# Varying a minibinder against an Actinomycetes FHA domain-containing protein

The target is an FHA domain-containing protein from Actinomycetes.

Target sequence: MLSAMGLFKSEEERLAAQAERERVEAARQVAQAEQDKKDAAARAFAARAASPVGRAELAHEAGHRFFEIQLDVSQTQGTAFFGEVRGNESRSDAHLGVLGEIEAVGWRLEHAGYVFVETGQESTDKFVSTGQRIAVTGKTVGIYLFRRAEA

Starting binder sequence: SRVEIFDFPDVSEDLRRRIRRFFRRYPEIDLDDSIVFIVHLSRGGRPYRQYYVVAFEDGEPVVYYVR

Predicted complex (target, then binder):
């Protein structure tokens, strides 16, 4: 049992070293989680600042008399194959909400214009026996000019 | 423009009260875990500030503009 006393000291020292390593690692994990949280918050704040509403806020605070922004209104892709013509248009009223948010900042919509922007075209699908397929990928972009609202 | 970042408990008592009043409509949000962004701006040479709060809802950051 005399070697057991030495073993107990050796085992106690090993357990203490392990506990210390675990404590240090836990503290590192907490610090990393706090940094990750702050980084996520900073990214979310930056994303807000880059958003349509955030840009409207910055322009209004800067004292600008006009604010212009472009918003996607719809996306259109047209194809034809197997005797079927299919046009896919994705339209969302989300841009109307954005316009309302911008006016709530202190802007008034003065002008809206629209332009179609082609983002892609594909014509090489293999369904040649039933007709051509032309996929024109694009979107309608609204260009909105706001004037600073009178108080 | 200059941005200062604080954990919510570290901002002034007046600002904490203002933020708590705004967040009465969101009682489920743990403000003690939120992060406050103070944006320092100037208009016509006059300083003013804007306040944003980033709260975490199920681990997702959500940004609030506090008026």
């Amino acid at each position: 049992m005399l070697s057991a006393m030495g073993l107990f000291k050796s085992e106690e020292e090993r357990l203490a070293a392990q506990a210390e390593r675990e404590r240090v690692e836990a503290a590192r994990q907490v610090a990393q989680a706090e940094q990750d949280k702050k980084d996520a918050a900073a990214r979310a704040f930056a994303a807000r600042a880059a958003s349509p509403v955030g840009r409207a806020e910055l322009a209004h605070e800067a004292g600008h008399r006009f604010f212009e922004i472009q918003l996607d209104v719809s996306q259109t892709q047209g194809t034809a194959f197997f005797g079927e013509v299919r046009g896919n248009e994705s339209r969302s009223d989300a841009h109307l909400g954005v316009l309302g948010e911008i006016e709530a900042v202190g802007w008034r919509l003065e002008h809206a214009g629209y332009v179609f922007v082609e983002t892609g075209q594909e014509s090489t699908d293999k369904f040649v026996s039933t007709g051509q397929r032309i996929a024109v990928t694009g979107k309608t972009v609204g260009i909105y000019l706001f004037r600073r609202a009178e108080a | 423009s200059r941005v200062e970042i604080f954990d919510f408990p570290d901002v002034s008592e007046d600002l904490r009260r203002r933020i708590r009043r705004f967040f009465r409509r969101y009682p489920e949000i743990d403000l003690d875990d939120s992060i406050v962004f103070i944006v320092h701006l100037s208009r016509g040479g006059r300083p003013y500030r804007q306040y944003y709060v980033v709260a975490f809802e199920d681990g997702e950051p959500v940004v609030y503009y506090v008026r």

All structures and outcomes here are computed predictions, and none has been confirmed by experiment.

## The first and fourth strands

With I5Q, the binder likely ranks above the starting design. Ile5, on the binder's first strand, has no consistent contact with the target, whereas Gln5 just reaches the target's Lys38 and Ala42. A polar amide may suit a spot near a lysine better than a hydrocarbon does. Farther away, the binder's Gln50 gains a hydrogen bond to the backbone of target Glu57 and its Tyr48 loses its packing against target Glu61, so the cause need not be local. I5Q is carried forward.

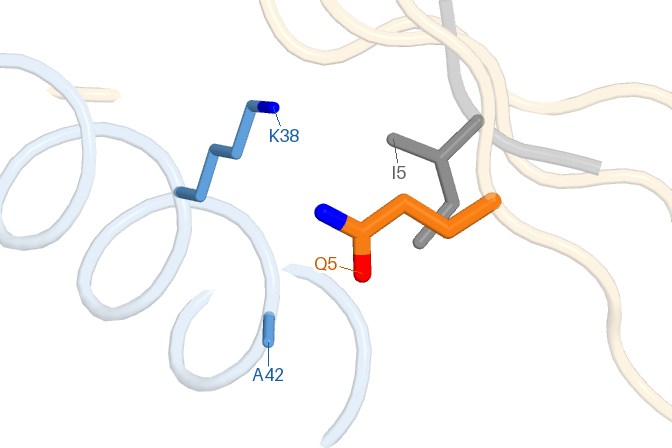
I5Q beside target Lys38 and Ala42, with the old side chain in gray, the new one in orange and the target's residues in blue. Only one of the repeated predictions is pictured each time, with dashes for its possible hydrogen bonds; the text follows the consensus of the predictions, so the two can differ.

The predicted result for V63L, against the best design so far, is a large loss. On the binder's fourth strand, Val63 rests against the target's Ala44 and Arg48. Leucine keeps Arg48 but trades Ala44 for Phe45. Elsewhere, binder Ile35 leaves target Lys38, and target Glu57 loses both its hydrogen bond from binder Gln50 and its packing with binder Tyr65. The longer side chain seems to disturb how the whole sheet sits, and Val63 stays.

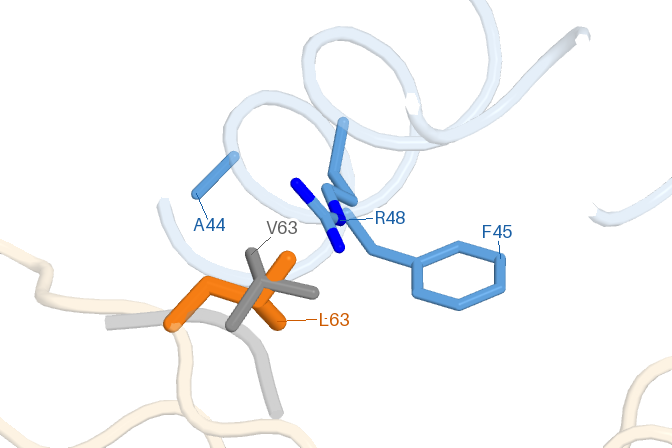
V63L with target Ala44, Phe45 and Arg48.

## The second strand at target Ala41, Ala42 and Phe45

F37Q, on the binder's second strand, is predicted to strongly disfavor binding. Phe37 covers the target's Ala41, Ala42 and Phe45, a nonpolar helix face where small alanines leave room for a ring. With glutamine, the binder has no reliable placement on the target, plausibly because an amide is a poor cover for this greasy patch.

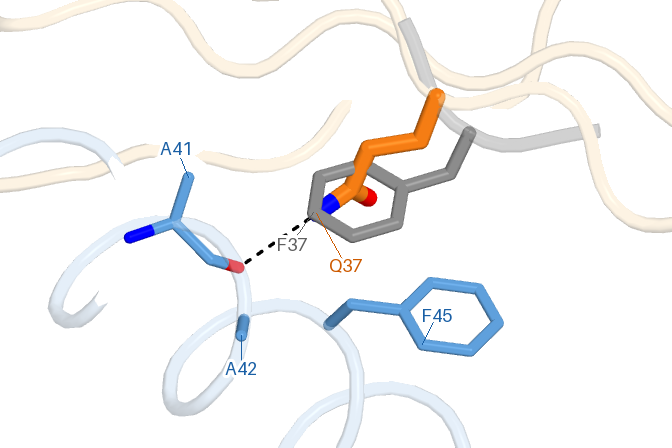
F37Q with target Ala41, Ala42 and Phe45.

Against the best design so far, F37V likely loses on binding by a wide margin. Valine is nonpolar and well suited to a strand, yet it too leaves the bound arrangement uncertain. Hydrophobicity alone appears insufficient, and spanning the target's two alanines and Phe45 may take the reach of a ring. The binder keeps Phe37.

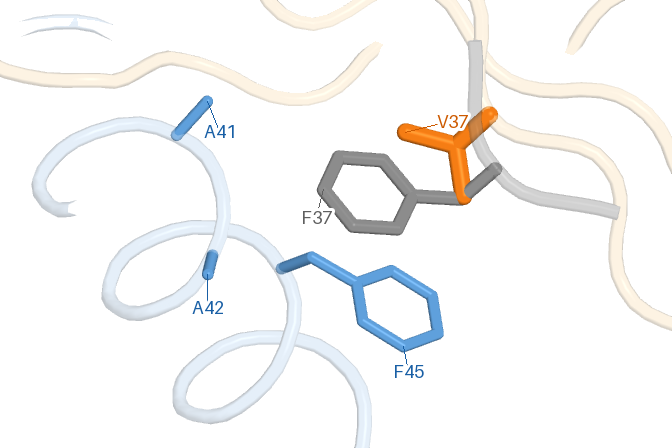
F37V laid onto the earlier design's pose, with target Ala41, Ala42 and Phe45.

## Around target Glu57, Leu58 and Glu61

Swapped into the best design so far, Q50L is expected to impair binding severely. Gln50, on the binder's third strand, hydrogen bonds to the backbone of target Glu57 and lies against target Leu58 and Glu61. Leucine cannot make that bond and brings a forked, nonpolar end to a partly charged surface. Either feature could explain why no dependable complex emerges.

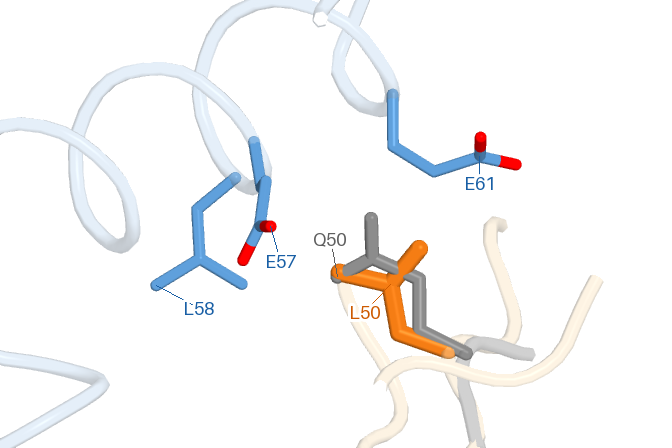
Q50L laid onto the earlier design's pose, with target Glu57, Leu58 and Glu61.

Q50V also greatly weakens predicted affinity, again without a settled binding position. Valine is shorter than leucine, but it branches right beside the backbone and likewise lacks the amide that bonds to target Glu57. Together, these variants suggest that branched hydrocarbon fits this site poorly, despite the nearby target Leu58. Neither edit is kept.

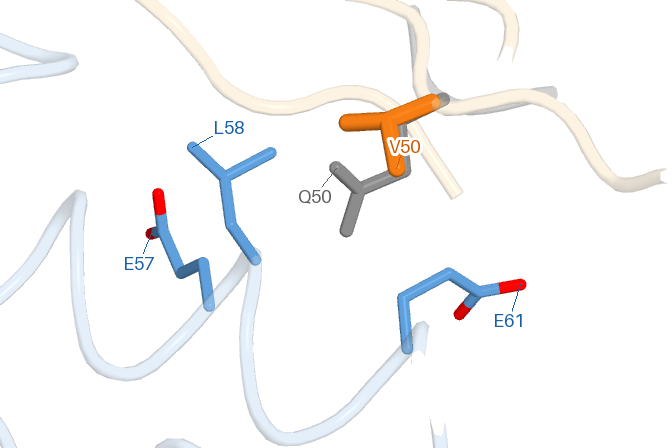
Q50V placed on the earlier design's pose, with target Glu57, Leu58 and Glu61.

With Y65L, the binder likely ranks far below the best design so far. Tyr65, on the binder's fourth strand, leans on target Glu57, offering a flat ring and a polar hydroxyl to an acidic neighborhood. Leucine has neither, which may be why this variant cannot be placed with any certainty. Tyr65 remains.

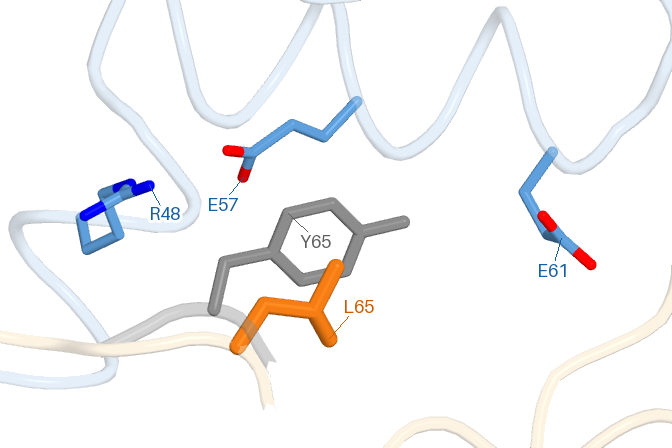
Y65L laid onto the earlier design's pose, with target Arg48, Glu57 and Glu61.

For L41S, the binding prediction is a heavy loss. Leu41, on the binder's second strand, sits against target Glu61, and the serine variant finds no convincing way to dock. A glutamate has a nonpolar stem beneath its charged tip, and leucine may shield that stem in a way that small, polar serine cannot. Leu41 is retained.

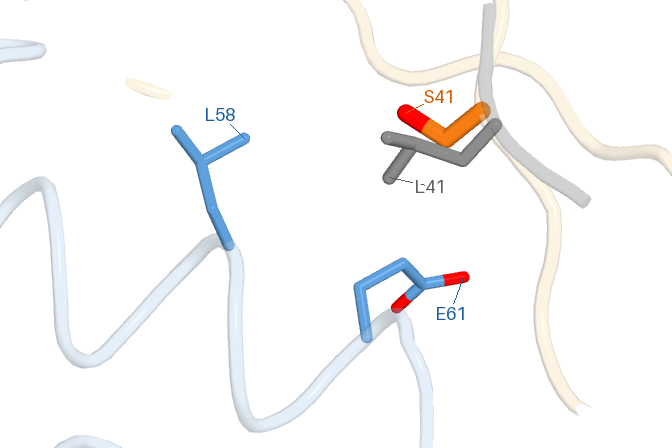
L41S placed on the earlier design's pose, with target Leu58 and Glu61.

## The middle strands across the target's helices

V54E, on the binder's third strand, strongly disfavors binding in the prediction. Val54 nestles against target Ala41, on the same nonpolar face that the binder's Phe37 covers. Glutamate gives no trustworthy bound structure. It would probably have to shed water there without a compensating partner, which is costly for a charged group, and the edit is dropped.

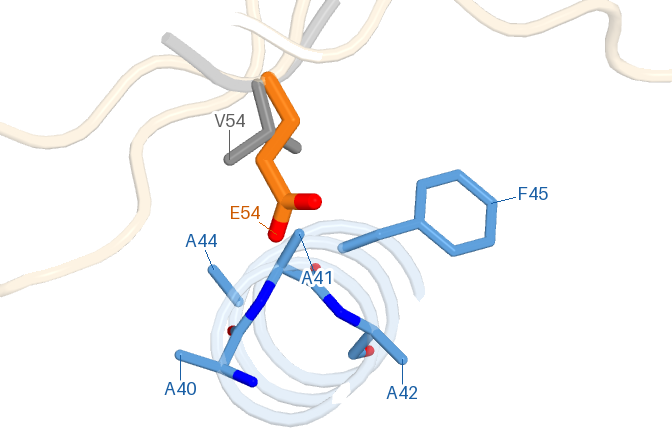
V54E laid onto the earlier design's pose, with target Ala40, Ala41, Ala42, Ala44 and Phe45.

Compared with the best design so far, V54H likely loses badly on binding. Histidine replaces the compact valine at target Ala41 with a larger, polar ring, and the binder's position again becomes uncertain. Since histidine is mostly uncharged, charge is unlikely to be the only difficulty here. Val54 stays.

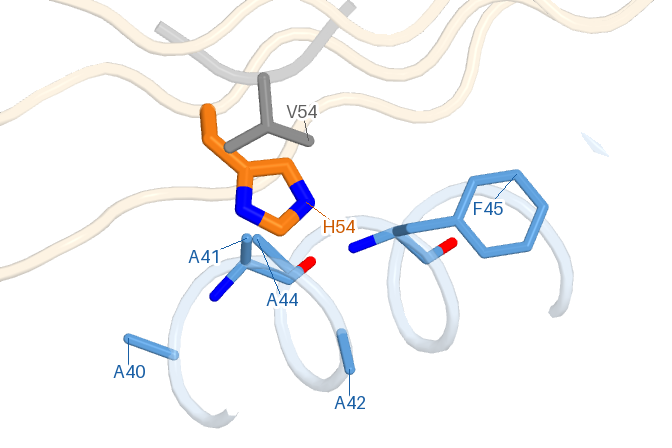
V54H placed on the earlier design's pose, with target Ala40, Ala41, Ala42, Ala44 and Phe45.

Introduced into the best design so far, Q50A is predicted to boost binding. Alanine gives up glutamine's hydrogen bond to target Glu57 and its contact with Leu58, but still meets Glu61. Meanwhile, the binder's Val39 and Tyr52 both come to rest on target Leu58.

A reasonable reading is that a small side chain lets its neighbors close in. Glutamine may have offset its bulk with a hydrogen bond, while leucine and valine took up room with no such return. Q50A is carried forward alongside I5Q.

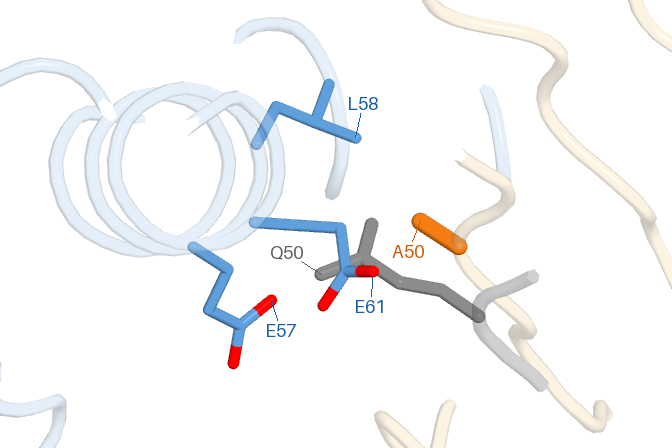
Q50A with target Glu57, Leu58 and Glu61.

F37L sharply weakens computed affinity for the target. Leucine is closer to phenylalanine in size than valine is, but the ring's contacts with target Ala41, Ala42 and Phe45 again give way to an unresolved complex. As glutamine, valine and leucine all fare poorly, the broad aromatic face appears to be what matters. The binder retains Phe37.

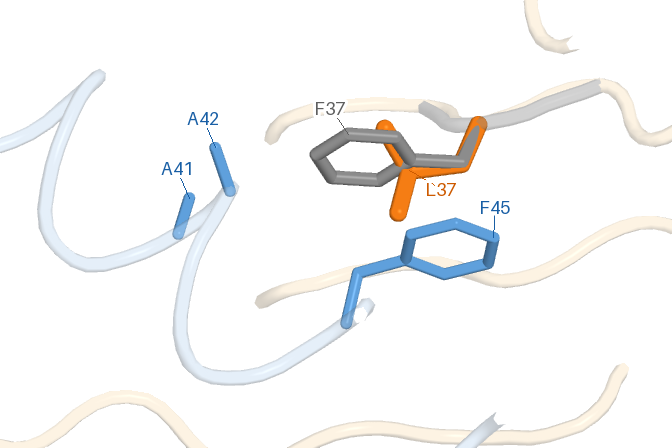
F37L laid onto the earlier design's pose, with target Ala41, Ala42 and Phe45.

With V54M, the binder likely ranks far beneath the best design so far. Methionine preserves nonpolar character opposite target Ala41, yet yields no reliable placement. Glutamate, histidine and methionine all extend farther than valine, so limited space is an explanation that fits all three. Val54 is kept.

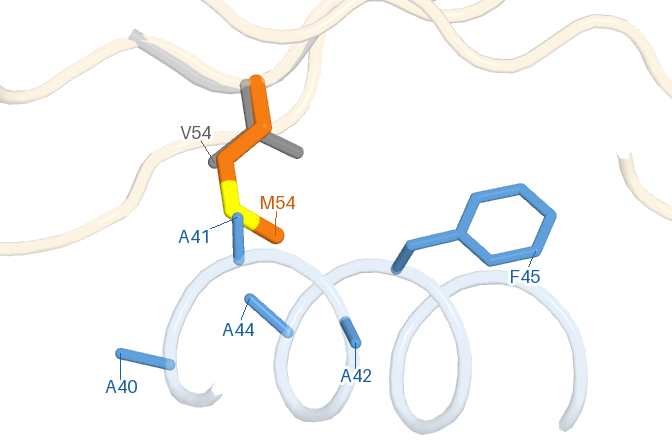
V54M laid onto the earlier design's pose, with target Ala40, Ala41, Ala42, Ala44 and Phe45.

## The target's acidic patch and Ala62

The predicted result for Y48T is a gain in binding. Tyr48, on the binder's third strand, only grazes target Glu61, while threonine both presses against it and forms a hydrogen bond with it. Elsewhere, binder Val63 gains a backbone hydrogen bond to target Arg48, and binder Tyr65 loses a hydrogen bond to Glu61. The benefit could come from the new contacts or from removing a bulky ring that contributed little. Y48T joins I5Q and Q50A.

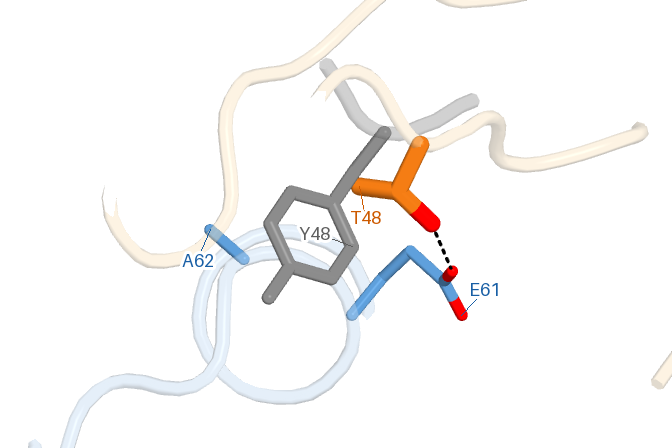
Y48T with target Glu61 and Ala62.

Y65N, on the binder's fourth strand, is expected to disfavor binding. Asparagine lies against target Glu57 as tyrosine does, and binder Leu41 even adds a contact with target Ala62, so the contacts do not explain the loss. Taken with Y65L, the result suggests that tyrosine's broad ring is useful here, and it stays.

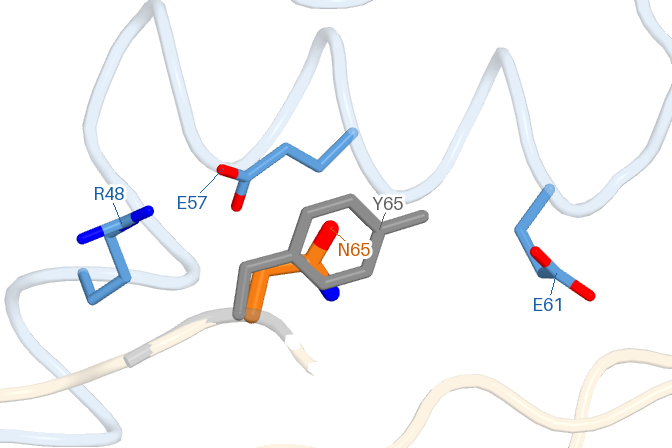
Y65N with target Arg48, Glu57 and Glu61.

Against the best design so far, S42P likely loses heavily on binding. Ser42, on the binder's second strand, only brushes target Ala62. With proline, the binder shifts and this position makes faint contact with target Val117 instead. The binder's Arg43 comes away from target Ala62 and Gly63, and also leaves the like charge of target Arg148, though any relief from that is evidently too small. Proline lacks a backbone NH and restricts backbone shape, so it probably distorts the strand. Ser42 is retained.

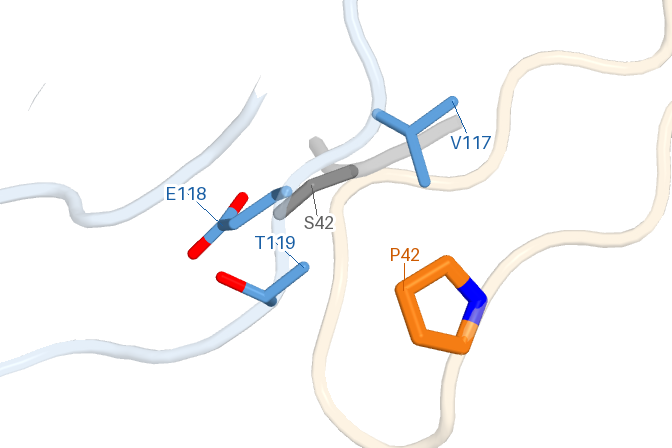
S42P with the old binder laid onto the new pose, beside target Val117, Glu118 and Thr119.

Swapped into the best design so far, A50R drastically impairs modelled binding. The binder's Ala50 touches target Glu61, so arginine might seem to offer a salt bridge, but no credible complex results. Its length probably cannot be accommodated, in keeping with a cramped site that tolerates glutamine and prefers alanine. Ala50 remains.

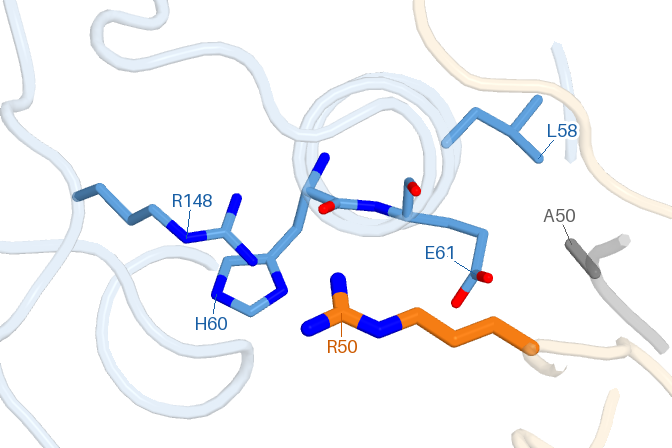
A50R laid onto the earlier design's pose, with target Leu58, His60, Glu61 and Arg148.

T48K leaves predicted affinity about where it is. Lysine only skims target Glu61, giving up threonine's packing and hydrogen bond, while the binder's Tyr65 regains its own hydrogen bond to that glutamate. This exchange, perhaps helped by attraction between opposite charges, may balance out, and it suggests that threonine's bond is not essential. With no clear advantage for lysine, Thr48 stays.

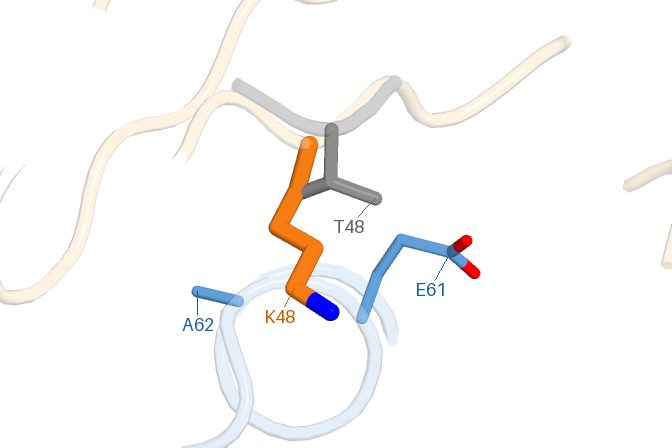
T48K with target Glu61 and Ala62.

## The interface as a whole

The best design overall carries I5Q/Y48T/Q50A and ranks far above the starting design in predicted binding.

Final binder sequence: SRVEQFDFPDVSEDLRRRIRRFFRRYPEIDLDDSIVFIVHLSRGGRPTRAYYVVAFEDGEPVVYYVR

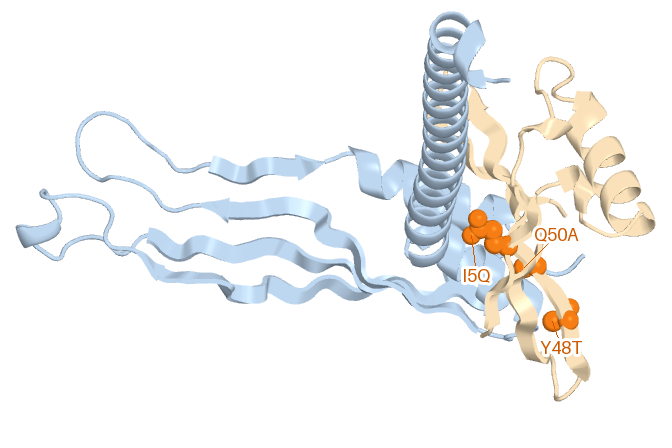
The whole final complex, with the target in pale blue, the binder in pale orange and the side chains changed by I5Q/Y48T/Q50A as orange spheres.

The predictions favor a binder sheet that fits closely over the target's helices. On the nonpolar face formed by target Ala41, Ala42, Ala44 and Phe45, they favor an aromatic ring at binder position 37 and compact valines at 54 and 63. The binder's Val3, Ile35, Val39, Tyr52, Phe56 and Pro61 also cover this face, and its Asp7 and Asp33 form salt bridges with target Lys38 and Lys37 respectively, although no variant tests these positions.

Around target Glu57, Leu58 and Glu61, the predictions favor a small alanine at binder position 50, leucine at 41 and tyrosine at 65. Threonine and lysine serve about equally at binder position 48, and at the peripheral position 5, polar glutamine is preferred to isoleucine.

The binder edits that the predictions advise against are removing the ring at 37 or 65, lengthening the side chain at 54 or 63, putting a branched hydrocarbon or arginine at 50, shrinking 41 to serine and placing proline in the strand at 42.